Mutations in a nanobody designed against a DUF1330 domain-containing protein

Target, a DUF1330 domain-containing protein from Rhodobacterales: MSYTRMNYIEYASEEIADELEKAYTVNGPRNFPDALCLVFLRTGPTTASLTSVYPSKESYERATEQRKKSMKNHEGKIVSVRAEEGIASTFVIKQE

Starting nanobody, the binder: EVQLVESGGGLVQAGGSLRLSCVASGITSNLKYMAWYRQPPGNERDWVATIFRTVTAYADSVKGRFTVSRDNAKNTLYLQMNSLEPEDTATYYCWDWTRNIWGQGTLVTVSS

Folding the sequences together gives this model.
């Protein structure tokens, strides 16, 4: 079953949020090759919600070290992170 | 079954140019996030370039010399490599993030 993580992030400034939002387009997929879906949602001047979906909890857990590295690389740029994770009881996507 | 096949590698003198192609077959939707990687002899696979929609990005070592592009009608990804240096010698792979698949690679050898 698909496994989902949702991060709710506050950045140190609007400029940092802009910077990291732009970078995520390239770096998200590079850093998380096993993800099925990556969504960056800008929710405010300094806030964002990041959703990722993986094919299994095992594939999600294999990404644990990369998630830790990514958080460390952004040390000082992120004020807070709240994360939720669990089995995605529904994950259906249409082809564009 | 979706497959990626690279071609266009070969032996070239330093300062020369090559154009690599990666043809995607068996796909039912457009290519989305695609990248080129390279593996120098005896080393790990390194990121070279990414293309996603209108966004392109390059490793510092190839900026200004390499250009990634694609032809959606042909389901083909390209890497134009100019001003080649011996340090560019590697097997070049294309990667489709959406499907998490790799091509078999094409060898580029740059002689001094």
């Amino acid at each position: 079953m698909s496994y989902t993580r949702m991060n709710y992030i506050e950045y140190a400034s609007e400029e940092i949020a802009d910077e990291l939002e732009k970078a995520y387009t390239v770096n998200g997929p590079r850093n998380f090759p096993d993800a099925l879906c990556l969504v960056f949602l800008r929710t405010g001047p300094t806030t964002a919600s990041l959703t990722s979906v993986y094919p299994s909890k095992e594939s999600y857990e294999r990404a644990t070290e990369q998630r830790k590295k990514s958080m460390k690389n952004h040390e000082g740029k992120i004020v807070s992170v709240r994360a939720e994770e669990g089995i995605a009881s529904t994950f259906v996507i249409k082809q564009e | 079954e979706v497959q990626l096949v690279e071609s266009g590698g070969g032996l070239v003198q330093a300062g020369g140019s090559l154009r690599l192609s990666c043809v995607a077959s068996g796909i039912t939707s457009n290519l989305k996030y695609m990248a080129w990687y390279r593996q120098p002899p005896g080393n790990e696979r390194d990121w070279v370039a990414t293309i996603f929609r209108t966004v392109t990005a390059y490793a510092d070592s190839v900026k200004g010399r390499f250009t990634v592009s694609r032809d959606n009608a042909k389901n083909t990804l390209y890497l134009q490599m100019n001003s080649l240096e011996p340090e560019d010698t590697a097997t070049y792979y294309c990667w489709d993030w959406t499907r998490n698949i790799w091509g078999q690679g094409t060898l580029v050898t740059v002689s001094s």

The site covered a helical stretch of the target (T25, V26, P29, R30), the following loop (F32 to A35) and strand residue L38. Residues are numbered sequentially along each chain, without an antibody numbering scheme. All structures and effects on binding described here were predicted by a model, and none was measured in the laboratory.

In the starting complex, binder Y33 in CDR1 hydrogen-bonded to the backbone of target V26 and lay against V26 and P29. Binder W47, T50 and A57 also surrounded V26, while F52 met target T25. From CDR3, binder W95, W97 and N100 converged on target P33, with W97 reaching as far as L38. Each mutant was built on and compared with the template, meaning the best design so far, which was initially the starting nanobody. Mutations always refer to the binder.

The S29H mutant was predicted to bind far worse than the template. In CDR1, binder S29 had formed a hydrogen bond with Q95, near the target's C-terminus. With histidine there, the model could not place the nanobody reliably. The larger ring may have been hard to accommodate in this loop, although there were no dependable contacts to confirm it.

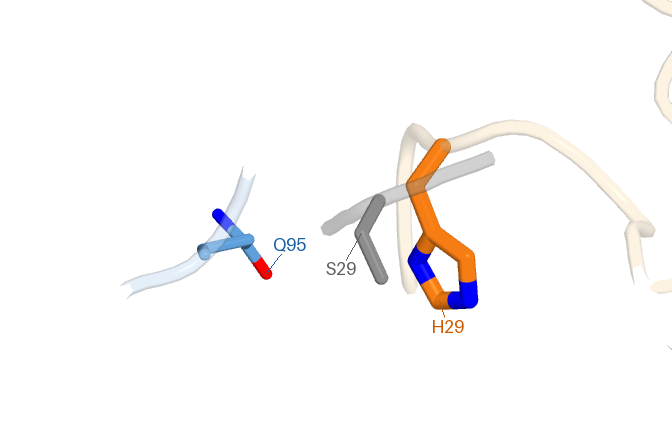
S29H near target Q95, with the mutant overlaid on the template's pose and the old side chain in gray, the new one in orange and target residues in blue. These views use one predicted model apiece and draw its polar contacts as dashes; only those that persist from model to model count as bonds in the text.

Combining S29G with Y33R also made predicted binding much worse, and the complex was left uncertain. Glycine removed the hydroxyl that had reached target Q95. Arginine replaced the aromatic ring lying on target V26 and P29 with a flexible, positive side chain near target R30. That was plausibly a poor match, but the pair did not separate the two effects.

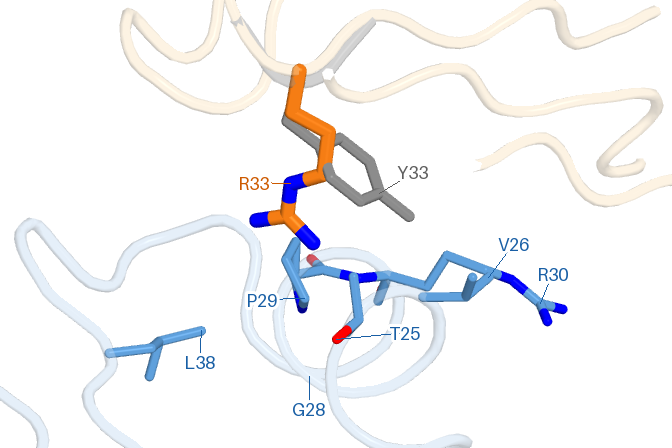
Y33R overlaid on the template's pose, near target V26, P29 and R30.

S29A left predicted binding about the same. Alanine could not make the serine's hydrogen bond to target Q95 and had no persistent contact of its own. The bond therefore appeared dispensable, and its loss alone was unlikely to explain the histidine result. The template was retained.

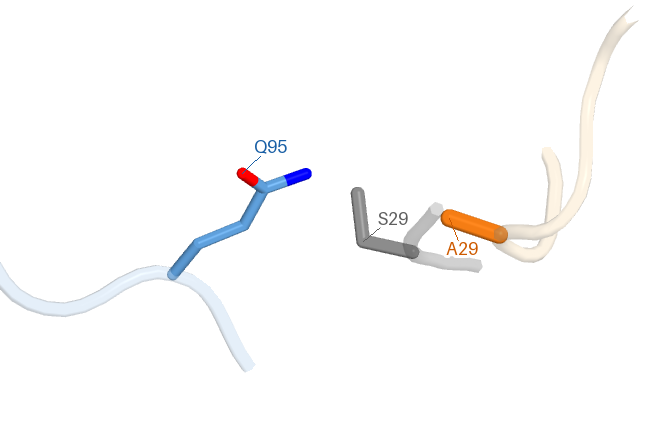
S29A beside target Q95.

The S29T mutant was likewise predicted to bind about as well as the template, and it was not adopted. Threonine kept a hydroxyl but made no lasting contact with the target, while binder W95 gained a contact with target R30. Position 29 seemed to accept small side chains whether or not they reached the target.

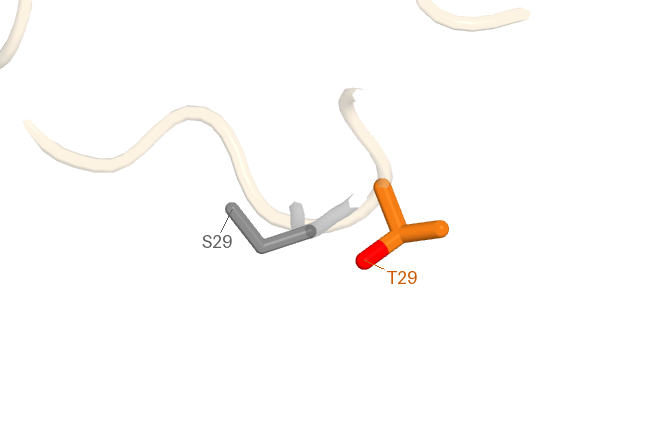
S29T with the old binder overlaid on the new pose and no target residue close enough to be drawn.

T28I and W95F together gave far worse predicted binding. Binder T28 in CDR1 had no regular contact with the target, whereas W95 in CDR3 had rested on target P33. Phenylalanine offered a smaller aromatic face to that proline, and isoleucine made CDR1 more hydrophobic. No reliable complex emerged, and either mutation could have been responsible.

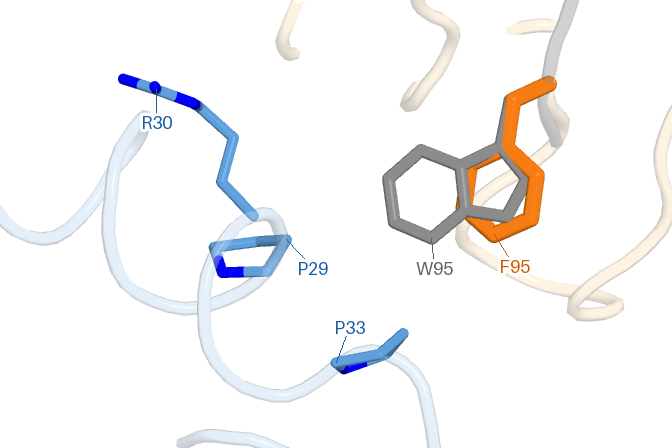
W95F overlaid on the template's pose, near target P29, R30 and P33.

With Y33W alone, the nanobody was predicted to bind much worse, and its position on the target became uncertain. The binder's tyrosine had combined a ring against target V26 and P29 with a hydrogen bond to the V26 backbone. Tryptophan is also aromatic, but it is wider and holds its hydrogen-bond donor elsewhere, so it probably could not reproduce that arrangement.

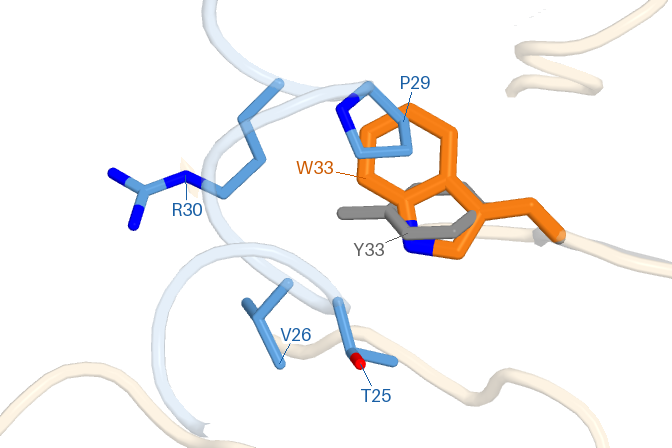
Y33W overlaid on the template's pose, among target T25, V26, P29 and R30.

Predicted binding was far worse for N100S. In CDR3, binder N100 had touched target P33 and hydrogen-bonded to target D34. Serine is polar but shorter and may have failed to reach the target's loop or to support the shape of CDR3. The mutant had no well-defined binding mode in which to distinguish these possibilities.

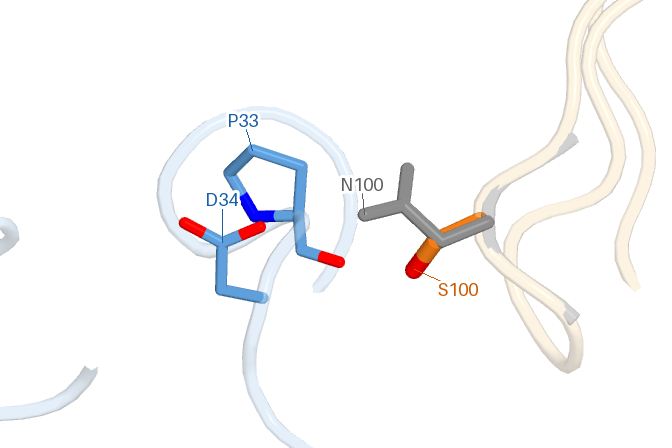
N100S overlaid on the template's pose, beside target P33 and D34.

The double mutant F52S/W97M was expected to bind far worse and could not be positioned with confidence. Binder F52 in CDR2 had covered target T25. Binder W97 had lain against target P29, P33, A35 and L38 and hydrogen-bonded to the backbone at P29 and F32. Serine gave up a large nonpolar surface, and methionine lacked both the flat indole ring and its NH group. Both losses were plausible causes, and neither was tested alone.

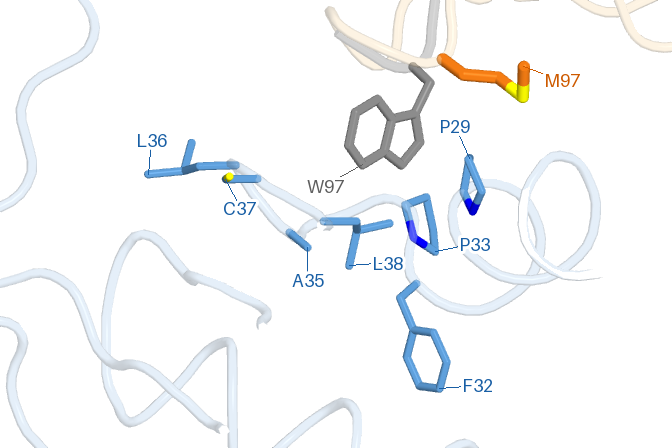
W97M among target P29, F32, P33, A35 and L38.

T28I on its own was predicted to bind much worse, again without a dependable complex. Because binder T28 had made no stable contact with the target, the contacts did not explain this result, though an effect on the conformation of CDR1 was possible. As T28I was damaging by itself, the earlier double mutant revealed little about W95F.

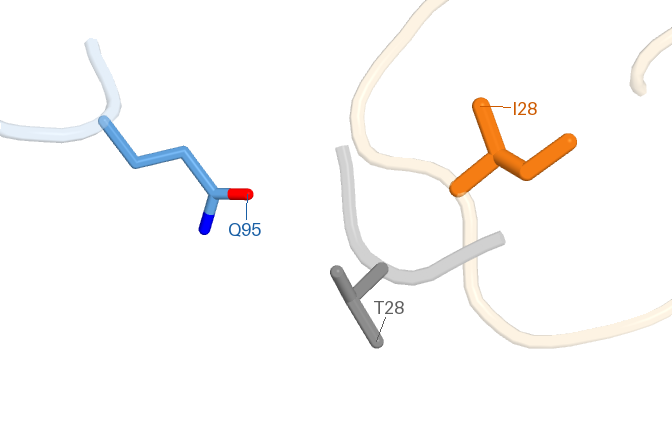
T28I overlaid on the template's pose, with target Q95.

Pairing Y33V with N100F led to far worse predicted binding and an unresolved binding mode. Valine was too short to be likely to replace the binder's tyrosine on target V26 and P29, and its side chain could not form hydrogen bonds. Phenylalanine put a bulky nonpolar ring where asparagine had bonded to the acidic target D34. Their separate contributions remained unknown.

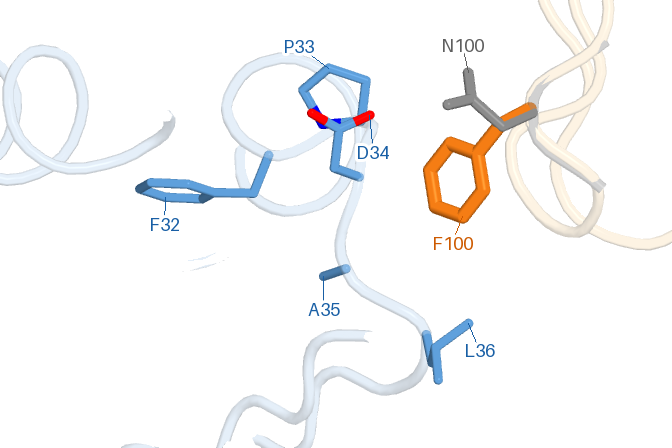
N100F overlaid on the template's pose, near target P33, D34 and A35.

The model predicted far worse binding for S29Y and found no convincing placement for it. Tyrosine carried a hydroxyl, like the serine that had bonded to target Q95, but at the end of a large ring. Together with the histidine, alanine and threonine results, this suggested that size mattered more than hydrogen bonding at binder position 29.

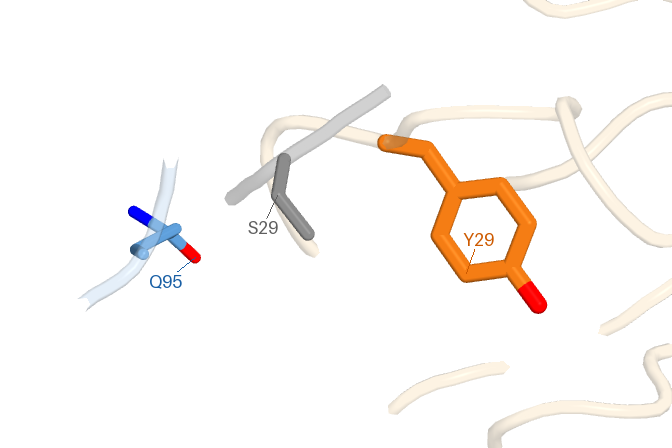
S29Y overlaid on the template's pose, near target Q95.

The A57G mutant was predicted to bind far better and became the template. The methyl group of binder A57 in CDR2 had sat against target V26, which the glycine only grazed. Elsewhere, binder V55 gained a contact with target T25 and binder W95 with target R30, while binder N100 lost its hydrogen bond to target D34. Removing the methyl group, or freeing the backbone, may have let CDR2 settle more closely on the helix. The W95 contact was unlikely to be the whole explanation, since it had also appeared in S29T without a predicted gain.

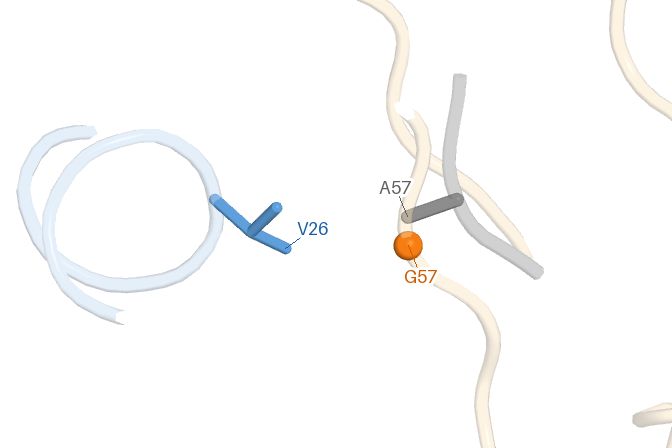
A57G beside target V26.

On this template, Y33W with V55L was predicted to bind much worse. The tryptophan hydrogen-bonded to the backbone of target T25 instead of V26 and lay against P29 and R30, losing the tyrosine's contact with V26. Leucine in CDR2 met target T25 as valine had. Binder W97 gained a hydrogen bond to the backbone of target P33, and binder W95 lost its contact with R30. The earlier Y33W result made tryptophan the likelier cause, but V55L was not isolated.

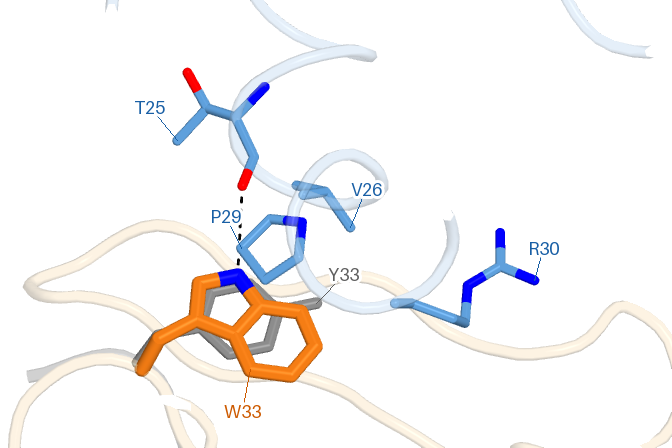
Y33W among target T25, V26, P29 and R30.

Y33H, too, gave far worse predicted binding. The smaller, more polar histidine stayed against target P29, but it no longer covered V26, and its hydrogen bond moved from the V26 backbone to that of T25. Rings both larger and smaller than tyrosine had thus lost V26, suggesting that a neighboring backbone bond could not substitute for the original fit.

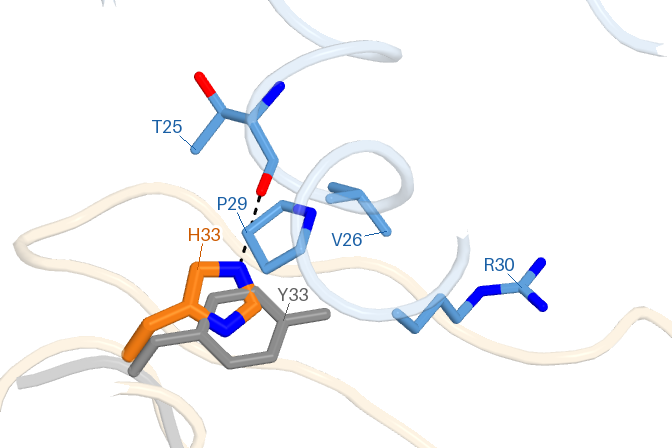
Y33H among target T25, V26, P29 and R30.

F52Y was predicted to bind better and was carried forward with A57G as the new template. Binder Y52 lay against target T25 just as the phenylalanine had, and no new hydrogen bond appeared. The added hydroxyl may have suited a partly exposed position beside a polar threonine, but the contacts themselves did not account for the gain.

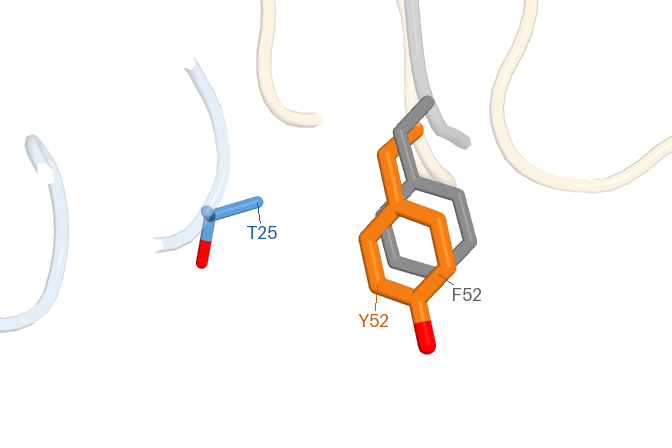
F52Y beside target T25.

For S29R combined with Y33I, predicted binding was far worse and no trustworthy complex was obtained. Binder S29 only brushed target E96 in this template. Arginine could in principle have paired with that glutamate, but it added bulk at a position that had tolerated only small residues. Isoleucine removed the ring and hydroxyl with which binder Y33 engaged target V26. Either change could have been enough.

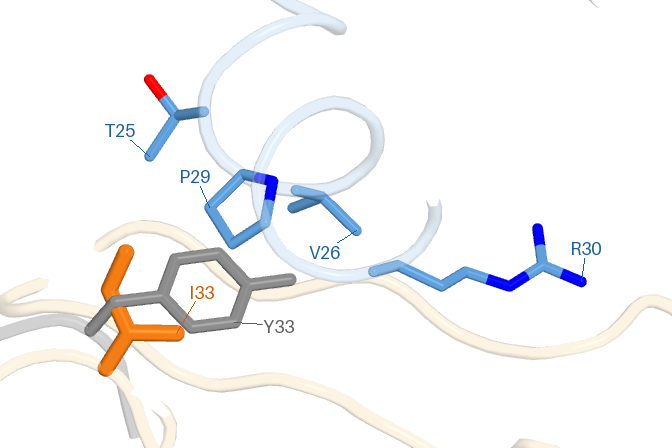
Y33I among target T25, V26, P29 and R30.

The single mutation Y33L was expected to bind far worse, and it left the nanobody's placement in doubt. Leucine kept nonpolar bulk for target V26 and P29, but it had neither the tyrosine's flat face nor a group that could bond to the V26 backbone. Hydrophobicity alone appeared insufficient at this binder position.

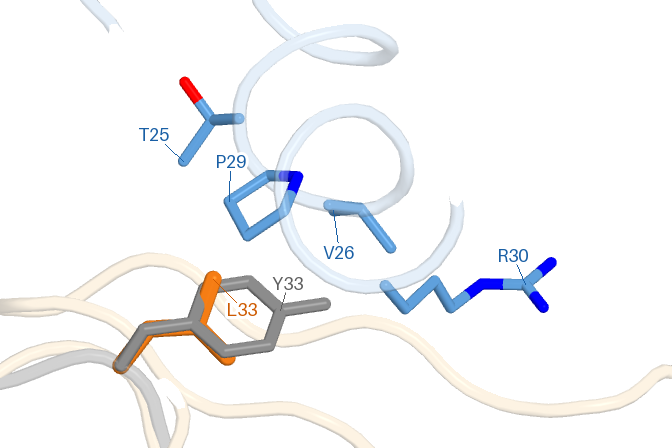
Y33L overlaid on the template's pose, among target T25, V26, P29 and R30.

S29G together with T98N was predicted to bind better, and both mutations entered the template. Glycine gave up the marginal contact between binder S29 and target E96. In CDR3, neither T98 nor the asparagine replacing it touched the target consistently. The contacts offered no explanation, so the gain may have come from loop conformation and could not be assigned to either mutation. The tolerance of glycine here did suggest that Y33R had been the main problem in S29G/Y33R.

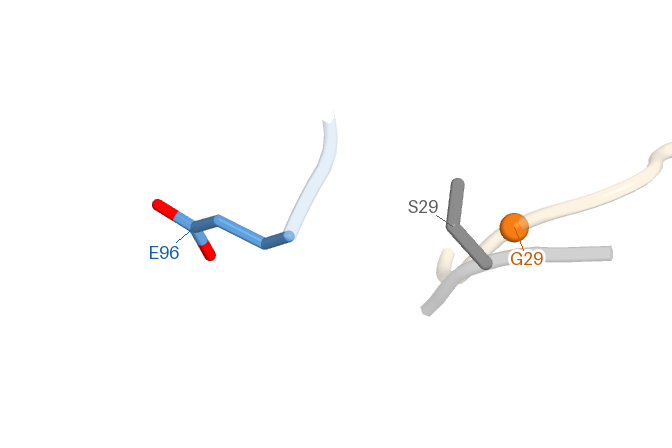
S29G near target E96.

The best design overall carried S29G, F52Y, A57G and T98N. It was predicted to bind far better than the starting nanobody, and its interface was modelled with confidence.

Final nanobody: EVQLVESGGGLVQAGGSLRLSCVASGITGNLKYMAWYRQPPGNERDWVATIYRTVTGYADSVKGRFTVSRDNAKNTLYLQMNSLEPEDTATYYCWDWNRNIWGQGTLVTVSS

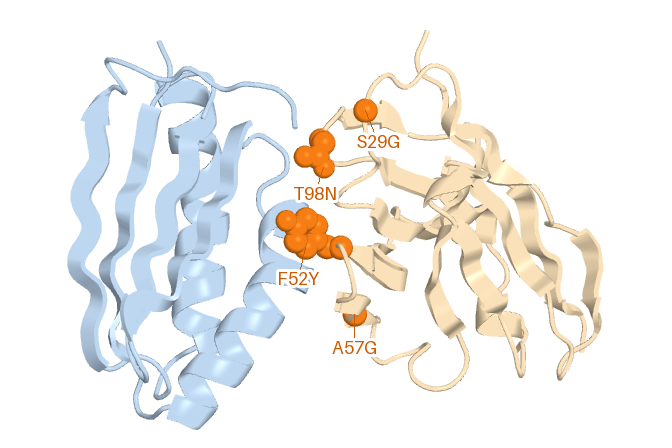
The whole final complex, with the target in pale blue, the binder in pale orange and the side chains that differ from the start as orange spheres.

Taken together, the predictions favored a binder that covered the target's helix and adjacent loop with aromatic rings while hydrogen-bonding to exposed backbone. Binder position 33 needed tyrosine, which bonded to the backbone of target V26 and lay against V26, P29 and R30. Binder W97 bonded to the backbone of target P29 and F32 and covered P29, A35 and L38, while binder W95 covered R30 and P33. Both tryptophans seemed worth keeping, although neither was mutated alone. Binder W47 and T50 completed the enclosure of target V26, binder V55 met target K22 and T25, and binder K32 formed a salt bridge with target E96.

Around this core, the predictions favored glycine over alanine at binder position 57, tyrosine over phenylalanine at 52 against target T25, and a small residue at 29, with glycine there accompanied by N98. They weighed against large side chains at 29, isoleucine at 28 and every tested replacement of Y33. Replacing N100 was also disfavored in the starting design, even though that residue was not among the final contacts.